# Recognising a strand edge on an insect methyltransferase domain

A methionine marks the centre of this site. It lies on a strand of the target, a methyltransferase small domain-containing protein from Endopterygota, and offers both a backbone for hydrogen bonding and a flexible, nonpolar side chain.

Target sequence: MEELKNAAYFTEYEDLEVHEIMLRDRPRQEAYKNAIMNNTSLFRDKVVMDVGAGTGILSVFCAKAGAKLVYAVEASNLAKVALSVIEENNLTSIVKVCLIL

Starting minibinder, 93 residues: MSEIEERLVRLFELLIKFLPKHTGPRAEVRAINIFLAEDPDGGFLLVVNLDFDGDDPGDDPSSLVLIIPMPGPAENEKALDDLVDALEAAVDQ

Predicted structure:
Amino acid sequence: MEELKNAAYFTEYEDLEVHEIMLRDRPRQEAYKNAIMNNTSLFRDKVVMDVGAGTGILSVFCAKAGAKLVYAVEASNLAKVALSVIEENNLTSIVKVCLIL
Amino acid sequence: MSEIEERLVRLFELLIKFLPKHTGPRAEVRAINIFLAEDPDGGFLLVVNLDFDGDDPGDDPSSLVLIIPMPGPAENEKALDDLVDALEAAVDQ
């Protein structure tokens, strides 16, 4: 059971399974969000590269912390999720989704 | 040297080679700063700041920031391998 869900974490499956992975990983994402938002001086006016951006949520927080440009690098089907997340946050002028560097 | 240490060394070597392709041929790295933020499961977020001079003498200094999740030993190796593979492809282009 645990192994199948972990495999889905690293595979390119349907939106429902991606949504489940995001919900299960919330404490890690919250810790990383806080690390970014409590340390905005590390990101303000910087070019940021989010490698393995997944859903793009950390890229969004980097932009909200004041980054001038964020490259969200994601090669899997999660890139489509990342584009939606970036659009929903009105950050398409700052965050650019890249399949490769 | 551990497997993780070897991968981190290779990562920094590639970043130093990659930087001129994006900052211009005259930019030089002045400093590398690393910040770690631990997560509840024992992993961490690695934040790497590369400070460099601009191409022209009057330009403001600039930097590139990498954020790299390091969720655990097995995932860390794969994440670093994927990043190294991507940078090798970018540097060779």

Every structure and outcome here comes from computational prediction, not measurement.

At the start, the binder's third strand pairs with the backbone of target Val47 and Met49. Its first two strands face the target's helical surface around Tyr32, Ile36 and Leu42, and its second helix reaches target Val51 and Leu101. Each design applies edits to the best binder so far, called the template.

## 1. H22M/E77I

H22M/E77I performs on a par with the template in silico. In the binder's first helix, His22 has no stable target contact, whereas Met22 reaches target Met49. Position 77, in the second helix, stays off the interface. The added nonpolar contact brings no evident benefit, and neither edit is kept.

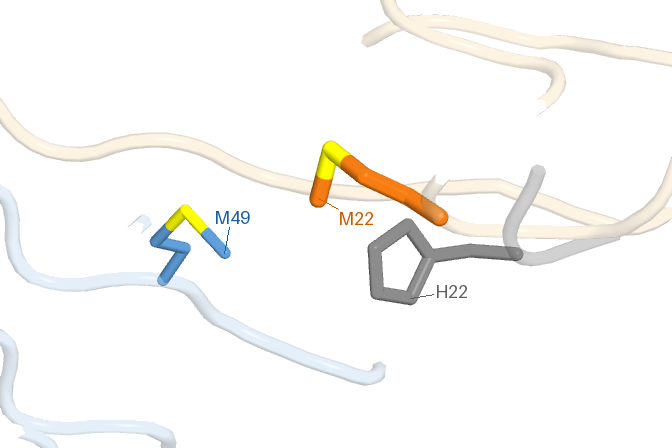
H22M near target Met49, with the old side chain gray, the new one orange and the target blue. In every panel, a dashed line is a polar contact in that particular model; the discussion ignores those that don't recur across predictions.

## 2. H22M/P61A

H22M/P61A also roughly matches the template. Binder Met22 again meets target Met49, loop position 61 remains unengaged, and binder Pro71 gains a backbone hydrogen bond to target Arg28. With either partner edit, reaching the methionine from position 22 appears insufficient. The template stands.

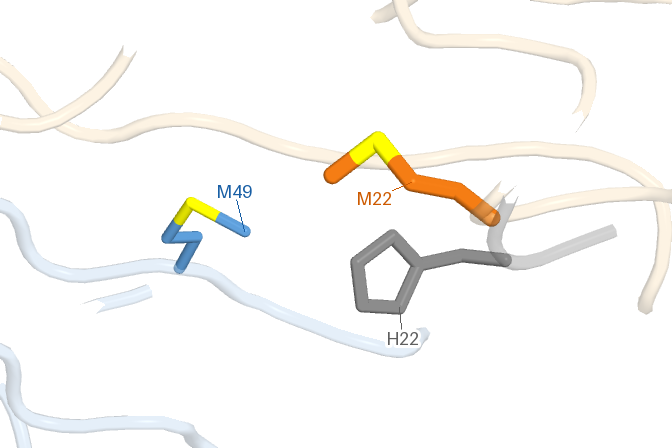
H22M beside target Met49.

## 3. A37S/L45G

A37S/L45G underperforms badly in silico and yields no reliable binding arrangement. In the template, second-strand Leu45 rests against target Tyr32 and Ile36, while first-strand Ala37 grazes target Tyr32 and Ala35. Glycine removes a hydrophobic side chain and may loosen the sheet, a plausible cause, although the serine's share cannot be separated.

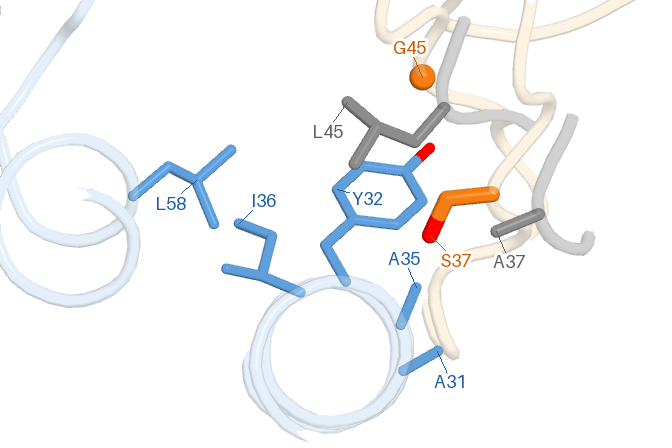
A37S/L45G overlaid on the template's pose, with target Tyr32, Ala35 and Ile36.

## 4. L19Y/N76I

L19Y/N76I outperforms the template in silico. Leu19 in the binder's first helix has no lasting target contact, but the longer tyrosine reaches target Met49 and Cys98. Binder Leu15 and Leu64 also engage that methionine, and binder Phe18 meets target Ile100.

Aromatic rings associate well with sulfur-containing side chains, which may explain the gain. Position 76, in the second helix, contacts the target in neither form but could act indirectly. Both edits enter the template.

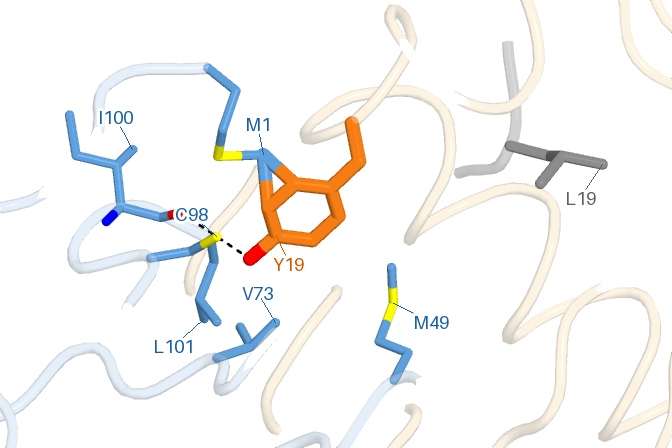
L19Y with target Met49, Cys98 and Ile100, the old binder superposed on the new pose.

## 5. G43T/D60T

With G43T/D60T, the design underperforms by a wide margin. Binder Gly43, in the second strand, skims target Ala31 and Tyr32; threonine skims only the latter. Loop position 60 stays unengaged, while binder His22 trades contact with target Val47 for a hydrogen bond to target Tyr71. These modest changes do not readily explain so large a loss.

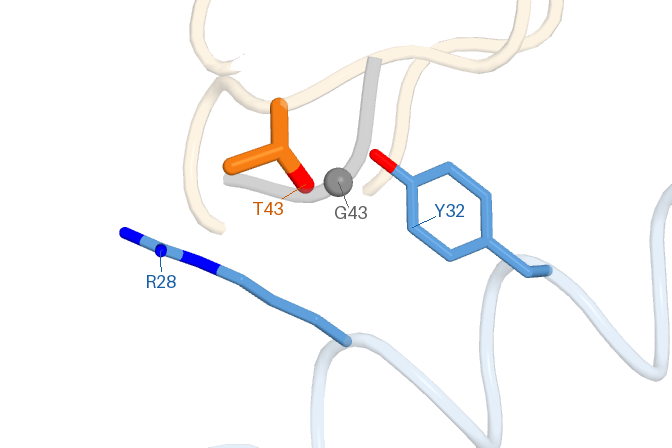
G43T near target Arg28 and Tyr32, the old binder superposed on the new pose.

## 6. V65I/I67K

V65I/I67K greatly underperforms, leaving the binder's placement uncertain. Both edited positions supply backbone hydrogen bonds to the target strand, and binder Ile67 also sits among target Phe43, Asp50, Leu58 and Cys62. Despite the aspartate, this pocket is mostly nonpolar, so burying a lysine is probably costly. Extra bulk at position 65 may contribute.

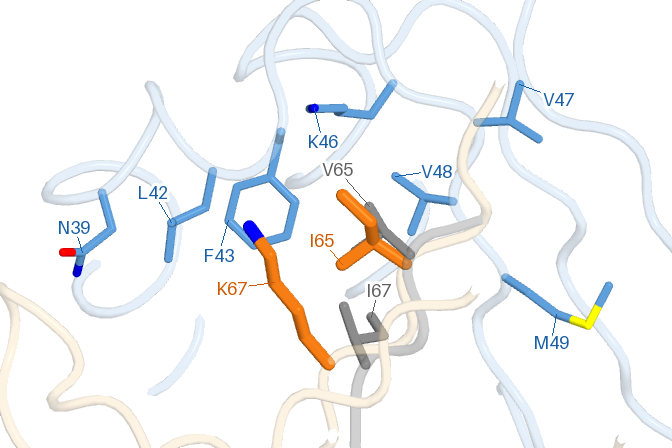
V65I/I67K overlaid on the template's pose, with target Phe43 and Lys46 through Met49.

## 7. L15M/P20E

In silico, L15M/P20E outperforms the template. Neither new residue holds a target contact, and binder Leu15's contact with target Met49 disappears. Instead, their neighbours in the first helix change partners. Binder Phe18 leaves target Ile100 for Met49 and Tyr71, binder Lys21 hydrogen-bonds to the backbone of target Leu101, and binder Tyr19 releases target Met49 and Cys98.

Replacing proline restores a backbone amide hydrogen and may let the helix settle differently, though the edits are not tested separately. Both are carried forward.

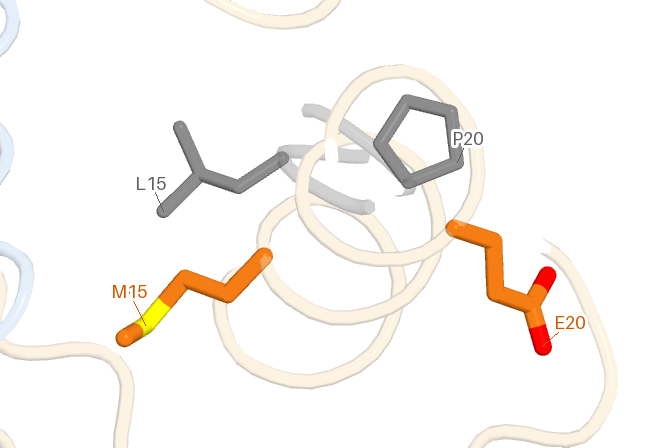
L15M/P20E, the old binder superposed on the new pose, with no target residue near enough to draw.

## 8. G43T/L66S

G43T/L66S strongly underperforms the new template. Binder Gly43 forms a backbone hydrogen bond with target Ala31; threonine still bonds to that backbone and presses against target Ala31 and Tyr32. However, binder Ala37 loses target Ala35, and third-strand Ser66 only brushes target Met49, which leucine covered. Lost nonpolar cover and crowding at the target helix could both matter.

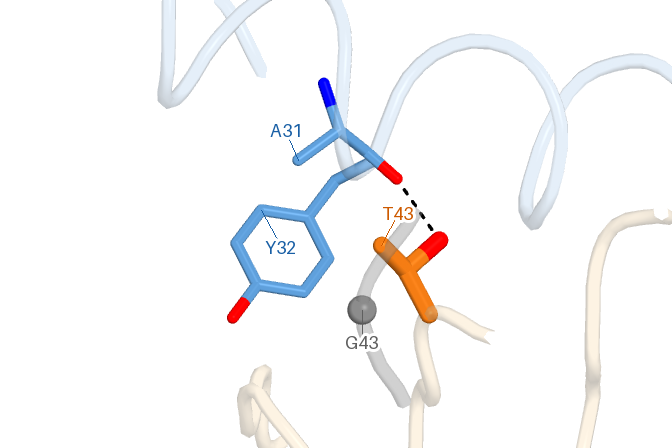
G43T against target Ala31 and Tyr32.

## 9. E38D/L45H

E38D/L45H underperforms severely, with no dependable model of the complex. Binder Glu38 has only glancing contact with target Ala35, whereas binder Leu45 lies against target Ile36. A polar histidine ring probably suits that aliphatic surface poorly, although the shorter acid at position 38 may also play a part.

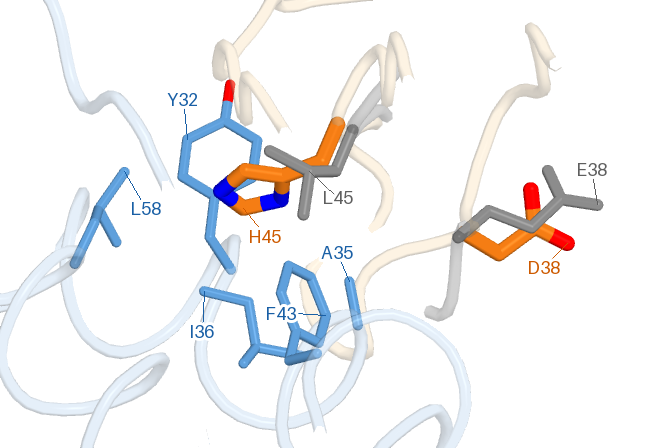
E38D/L45H overlaid on the template's pose, with target Tyr32, Ala35 and Ile36.

## 10. K21G/L87E

The K21G/L87E design markedly underperforms in silico. Glycine gives up binder Lys21's hydrogen bond and contact with target Leu101. In the second helix, glutamate loses the contacts of binder Leu87 with target Val51 and Leu101. The binder shifts, bringing its Met15 against target Met49 and Val51, but this apparently cannot replace what both helices have lost on this nonpolar patch.

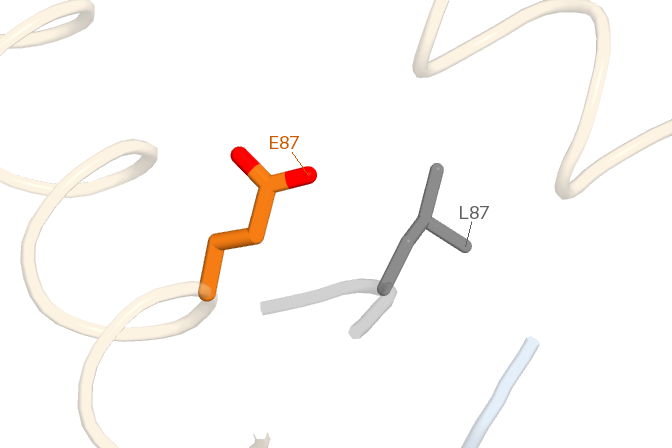
L87E, the old binder superposed on the new pose, with no target residue in drawing range.

## 11. L45V/I67V

L45V/I67V underperforms heavily, and no trustworthy pose emerges. Both edits preserve hydrophobic character but shorten the side chain, one facing target Ile36 and the other the pocket around target Phe43 and Leu58. The result suggests that the binder needs reach as well as nonpolar chemistry here.

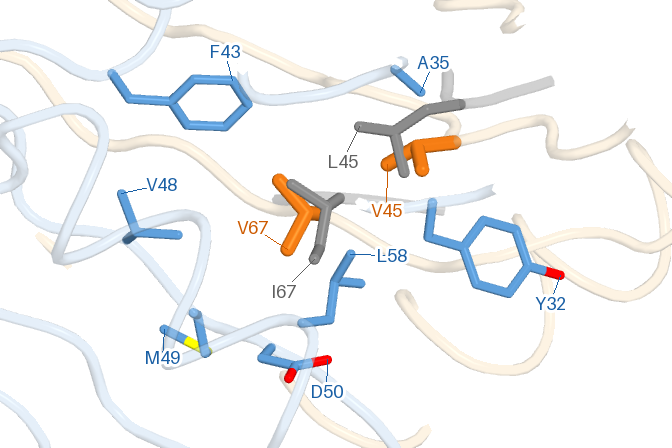
L45V/I67V with target Tyr32, Phe43, Asp50 and Leu58.

## 12. F35E/D39F

F35E/D39F, a pair of first-strand edits, substantially underperforms. Binder Asp39 contacts target Asn34, whereas Phe39 spreads over target Ala31, Tyr32 and Ala35. Binder Glu35 still meets target Leu42 but offers it a charged group instead of a ring. That mismatch, and the loss of binder Phe18's contact and Lys21's hydrogen bond with target Leu101, may outweigh the new aromatic contacts.

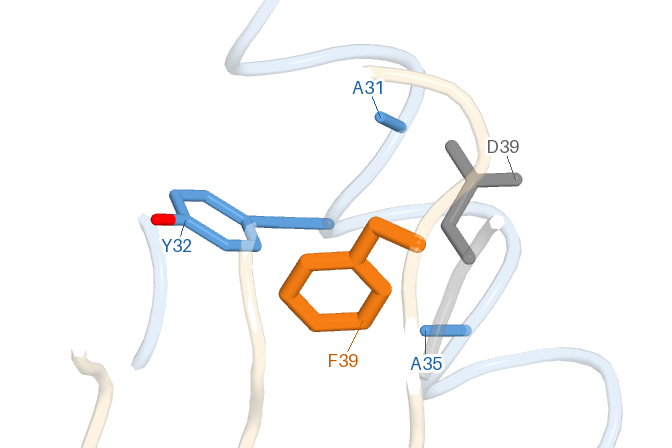
D39F with target Ala31, Tyr32 and Ala35, the old binder superposed on the new pose.

## 13. K21I/I67V

K21I/I67V underperforms the template in silico. Binder Val67 retains the strand pairing and touches target Phe43 and Asp50, but falls short of Leu58 and Cys62. Binder Ile21 cannot make lysine's hydrogen bond to target Leu101 and hardly reaches that residue. Either loss could matter. Since I67V allows a defined pose here, L45V probably contributes to the larger failure of design 11.

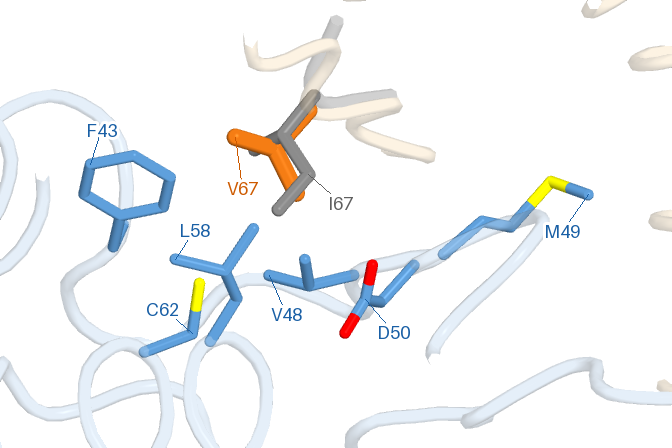
I67V among target Phe43, Asp50, Leu58 and Cys62.

## 14. N49P/V65Q

By a large margin, N49P/V65Q underperforms. Proline removes binder Asn49's hydrogen bond to target Lys46 and probably distorts the second strand. Binder Gln65 keeps valine's contacts and strand pairing, adding a hydrogen bond to the backbone of target Leu42. Yet the binder moves, and its Phe18 and Lys21 lose interactions with target Leu101. A local gain can accompany losses elsewhere.

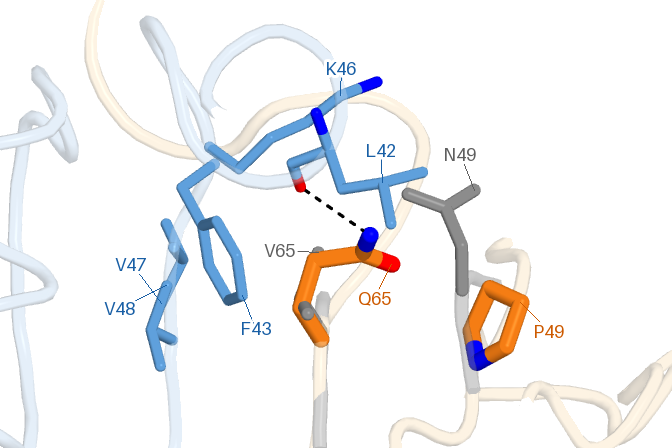
N49P/V65Q with target Leu42, Lys46, Val47 and Val48.

## 15. F35N/P69L

F35N/P69L underperforms in silico. Binder Asn35 scarcely reaches target Leu42, against which phenylalanine rested, while third-strand Leu69 keeps proline's partners, target Tyr32 and Leu58. The pose changes, giving binder Asp39 a salt bridge to target Arg28 but costing first-helix interactions with target Leu101. Reduced nonpolar cover from position 35 is one plausible cause.

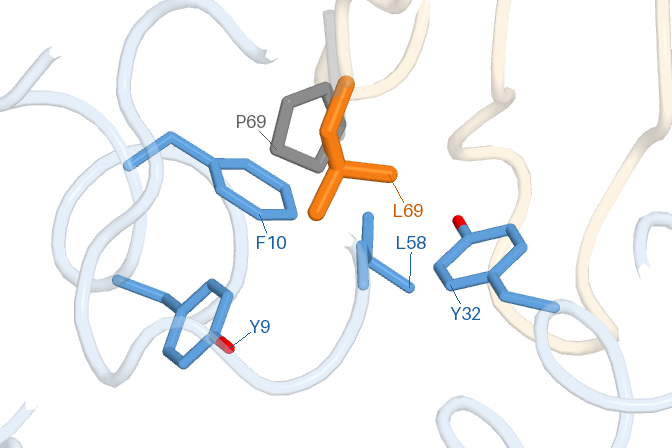
P69L with target Tyr32 and Leu58, the old binder superposed on the new pose.

## 16. K21I/V47Q

K21I/V47Q underperforms sharply and cannot be placed reliably on the target. In the template, binder Lys21 bonds to target Leu101, and second-strand Val47 leans on target Leu42. Because K21I also occurs in the milder design 13, suspicion falls on the glutamine, which puts a polar amide in a hydrophobic setting.

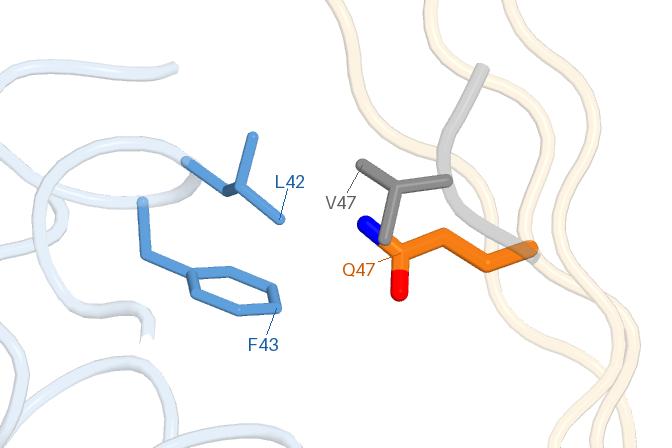
V47Q near target Leu42 and Phe43.

## 17. F18D/A37W

The F18D/A37W design greatly underperforms. Binder Trp37 extends alanine's contacts with target Ala35 and Asn39 to Ile36, Leu42 and Phe43. Binder Asp18, however, loses phenylalanine's hold on target Met49, Tyr71 and Leu101. The binder shifts, and its Gly43 no longer bonds to target Ala31. The missing ring, a wedging effect of tryptophan, or both may be responsible.

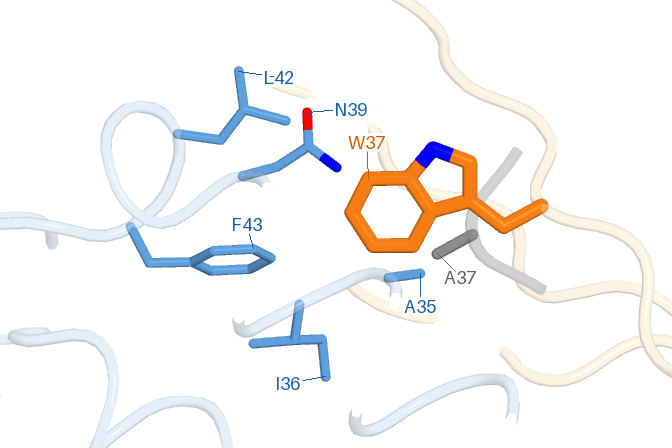
A37W with target Ile36, Asn39, Leu42 and Phe43, the old binder superposed on the new pose.

## 18. E38Y/V65W

E38Y/V65W underperforms drastically, with no credible docking arrangement. Binder Glu38 is peripheral, only grazing target Ala35, but binder Val65 fits against target Lys46 and Val48 at the strand junction. Tryptophan may be too large to let the backbones pair, though an effect of the tyrosine cannot be excluded.

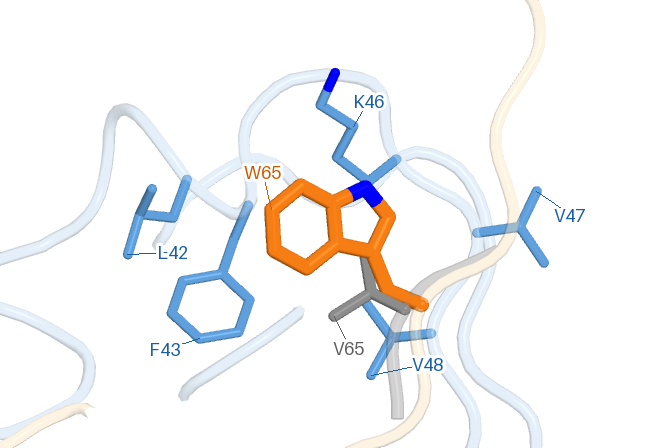
V65W with target Leu42, Phe43, Lys46 and Val48.

## 19. H22V/V48L

H22V/V48L outperforms the template in silico. Valine gives up binder His22's contacts with target Tyr71 and Leu101, and second-strand position 48 engages the target neither before nor after. Binder Ser63 gains a backbone hydrogen bond with target Val47, while binder Leu87 loses target Val51. Internal repacking may favor the extended strand pairing, but the contacts leave the cause open. Both edits are kept.

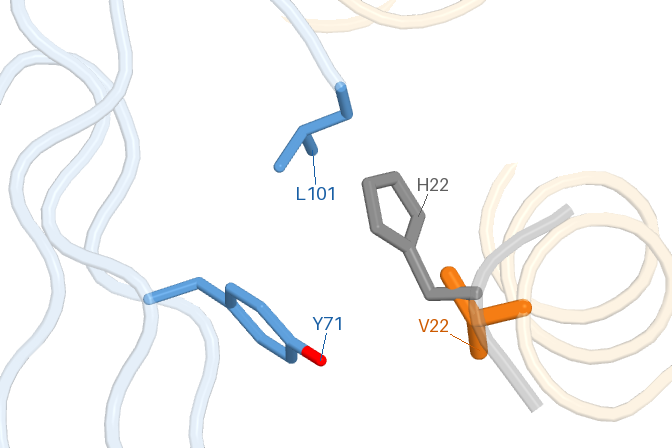
H22V beside target Tyr71 and Leu101.

## What this target wants from a binder

Design 19 is the best overall. It carries L15M/L19Y/P20E/H22V/V48L/N76I and far outperforms the starting binder in silico, with a confidently predicted interface.

Final sequence: MSEIEERLVRLFELMIKFYEKVTGPRAEVRAINIFLAEDPDGGFLLVLNLDFDGDDPGDDPSSLVLIIPMPGPAEIEKALDDLVDALEAAVDQ

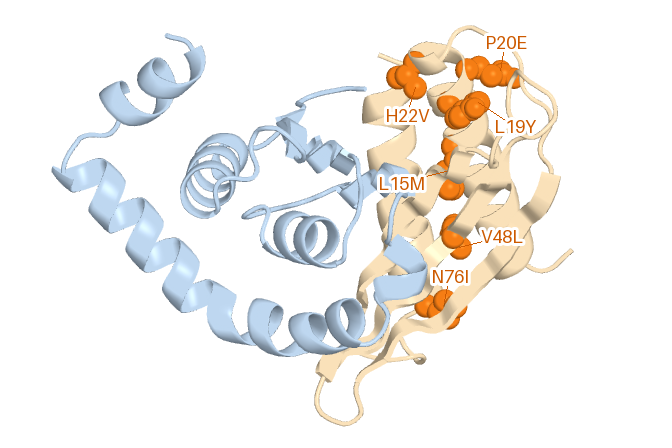
The final complex, with the target pale blue, the binder pale orange and side chains that differ from the start as orange spheres.

The predictions favor a binder strand, Ser63 through Ile67, paired with the backbone of target Val47 and Met49. Along it they favor a compact valine at 65, a leucine at 66 to cover the methionine, and an isoleucine at 67 long enough to reach target Leu58 and Cys62. On the binder's neighbouring strands, nonpolar Leu45 suits target Ile36, Phe35 and Val47 suit the region around target Leu42, and Gly43 leaves room to approach target Ala31.

The binder's helices complete the modelled interface. Aromatic Phe18 spans target Met49, Tyr71 and Leu101, and binder Lys21 donates a hydrogen bond to that leucine's backbone. Nonpolar Leu83, Ala90 and Val91 of the binder cover target Val51 and Leu101.

Because the edits come in pairs, individual preferences remain inferences. The predictions disfavor polar, charged or shortened replacements for the hydrophobic contact residues, proline within the second strand, and added bulk at positions 43 and 65. They favor keeping the central contacts intact while adjusting the first helix and the positions behind the interface.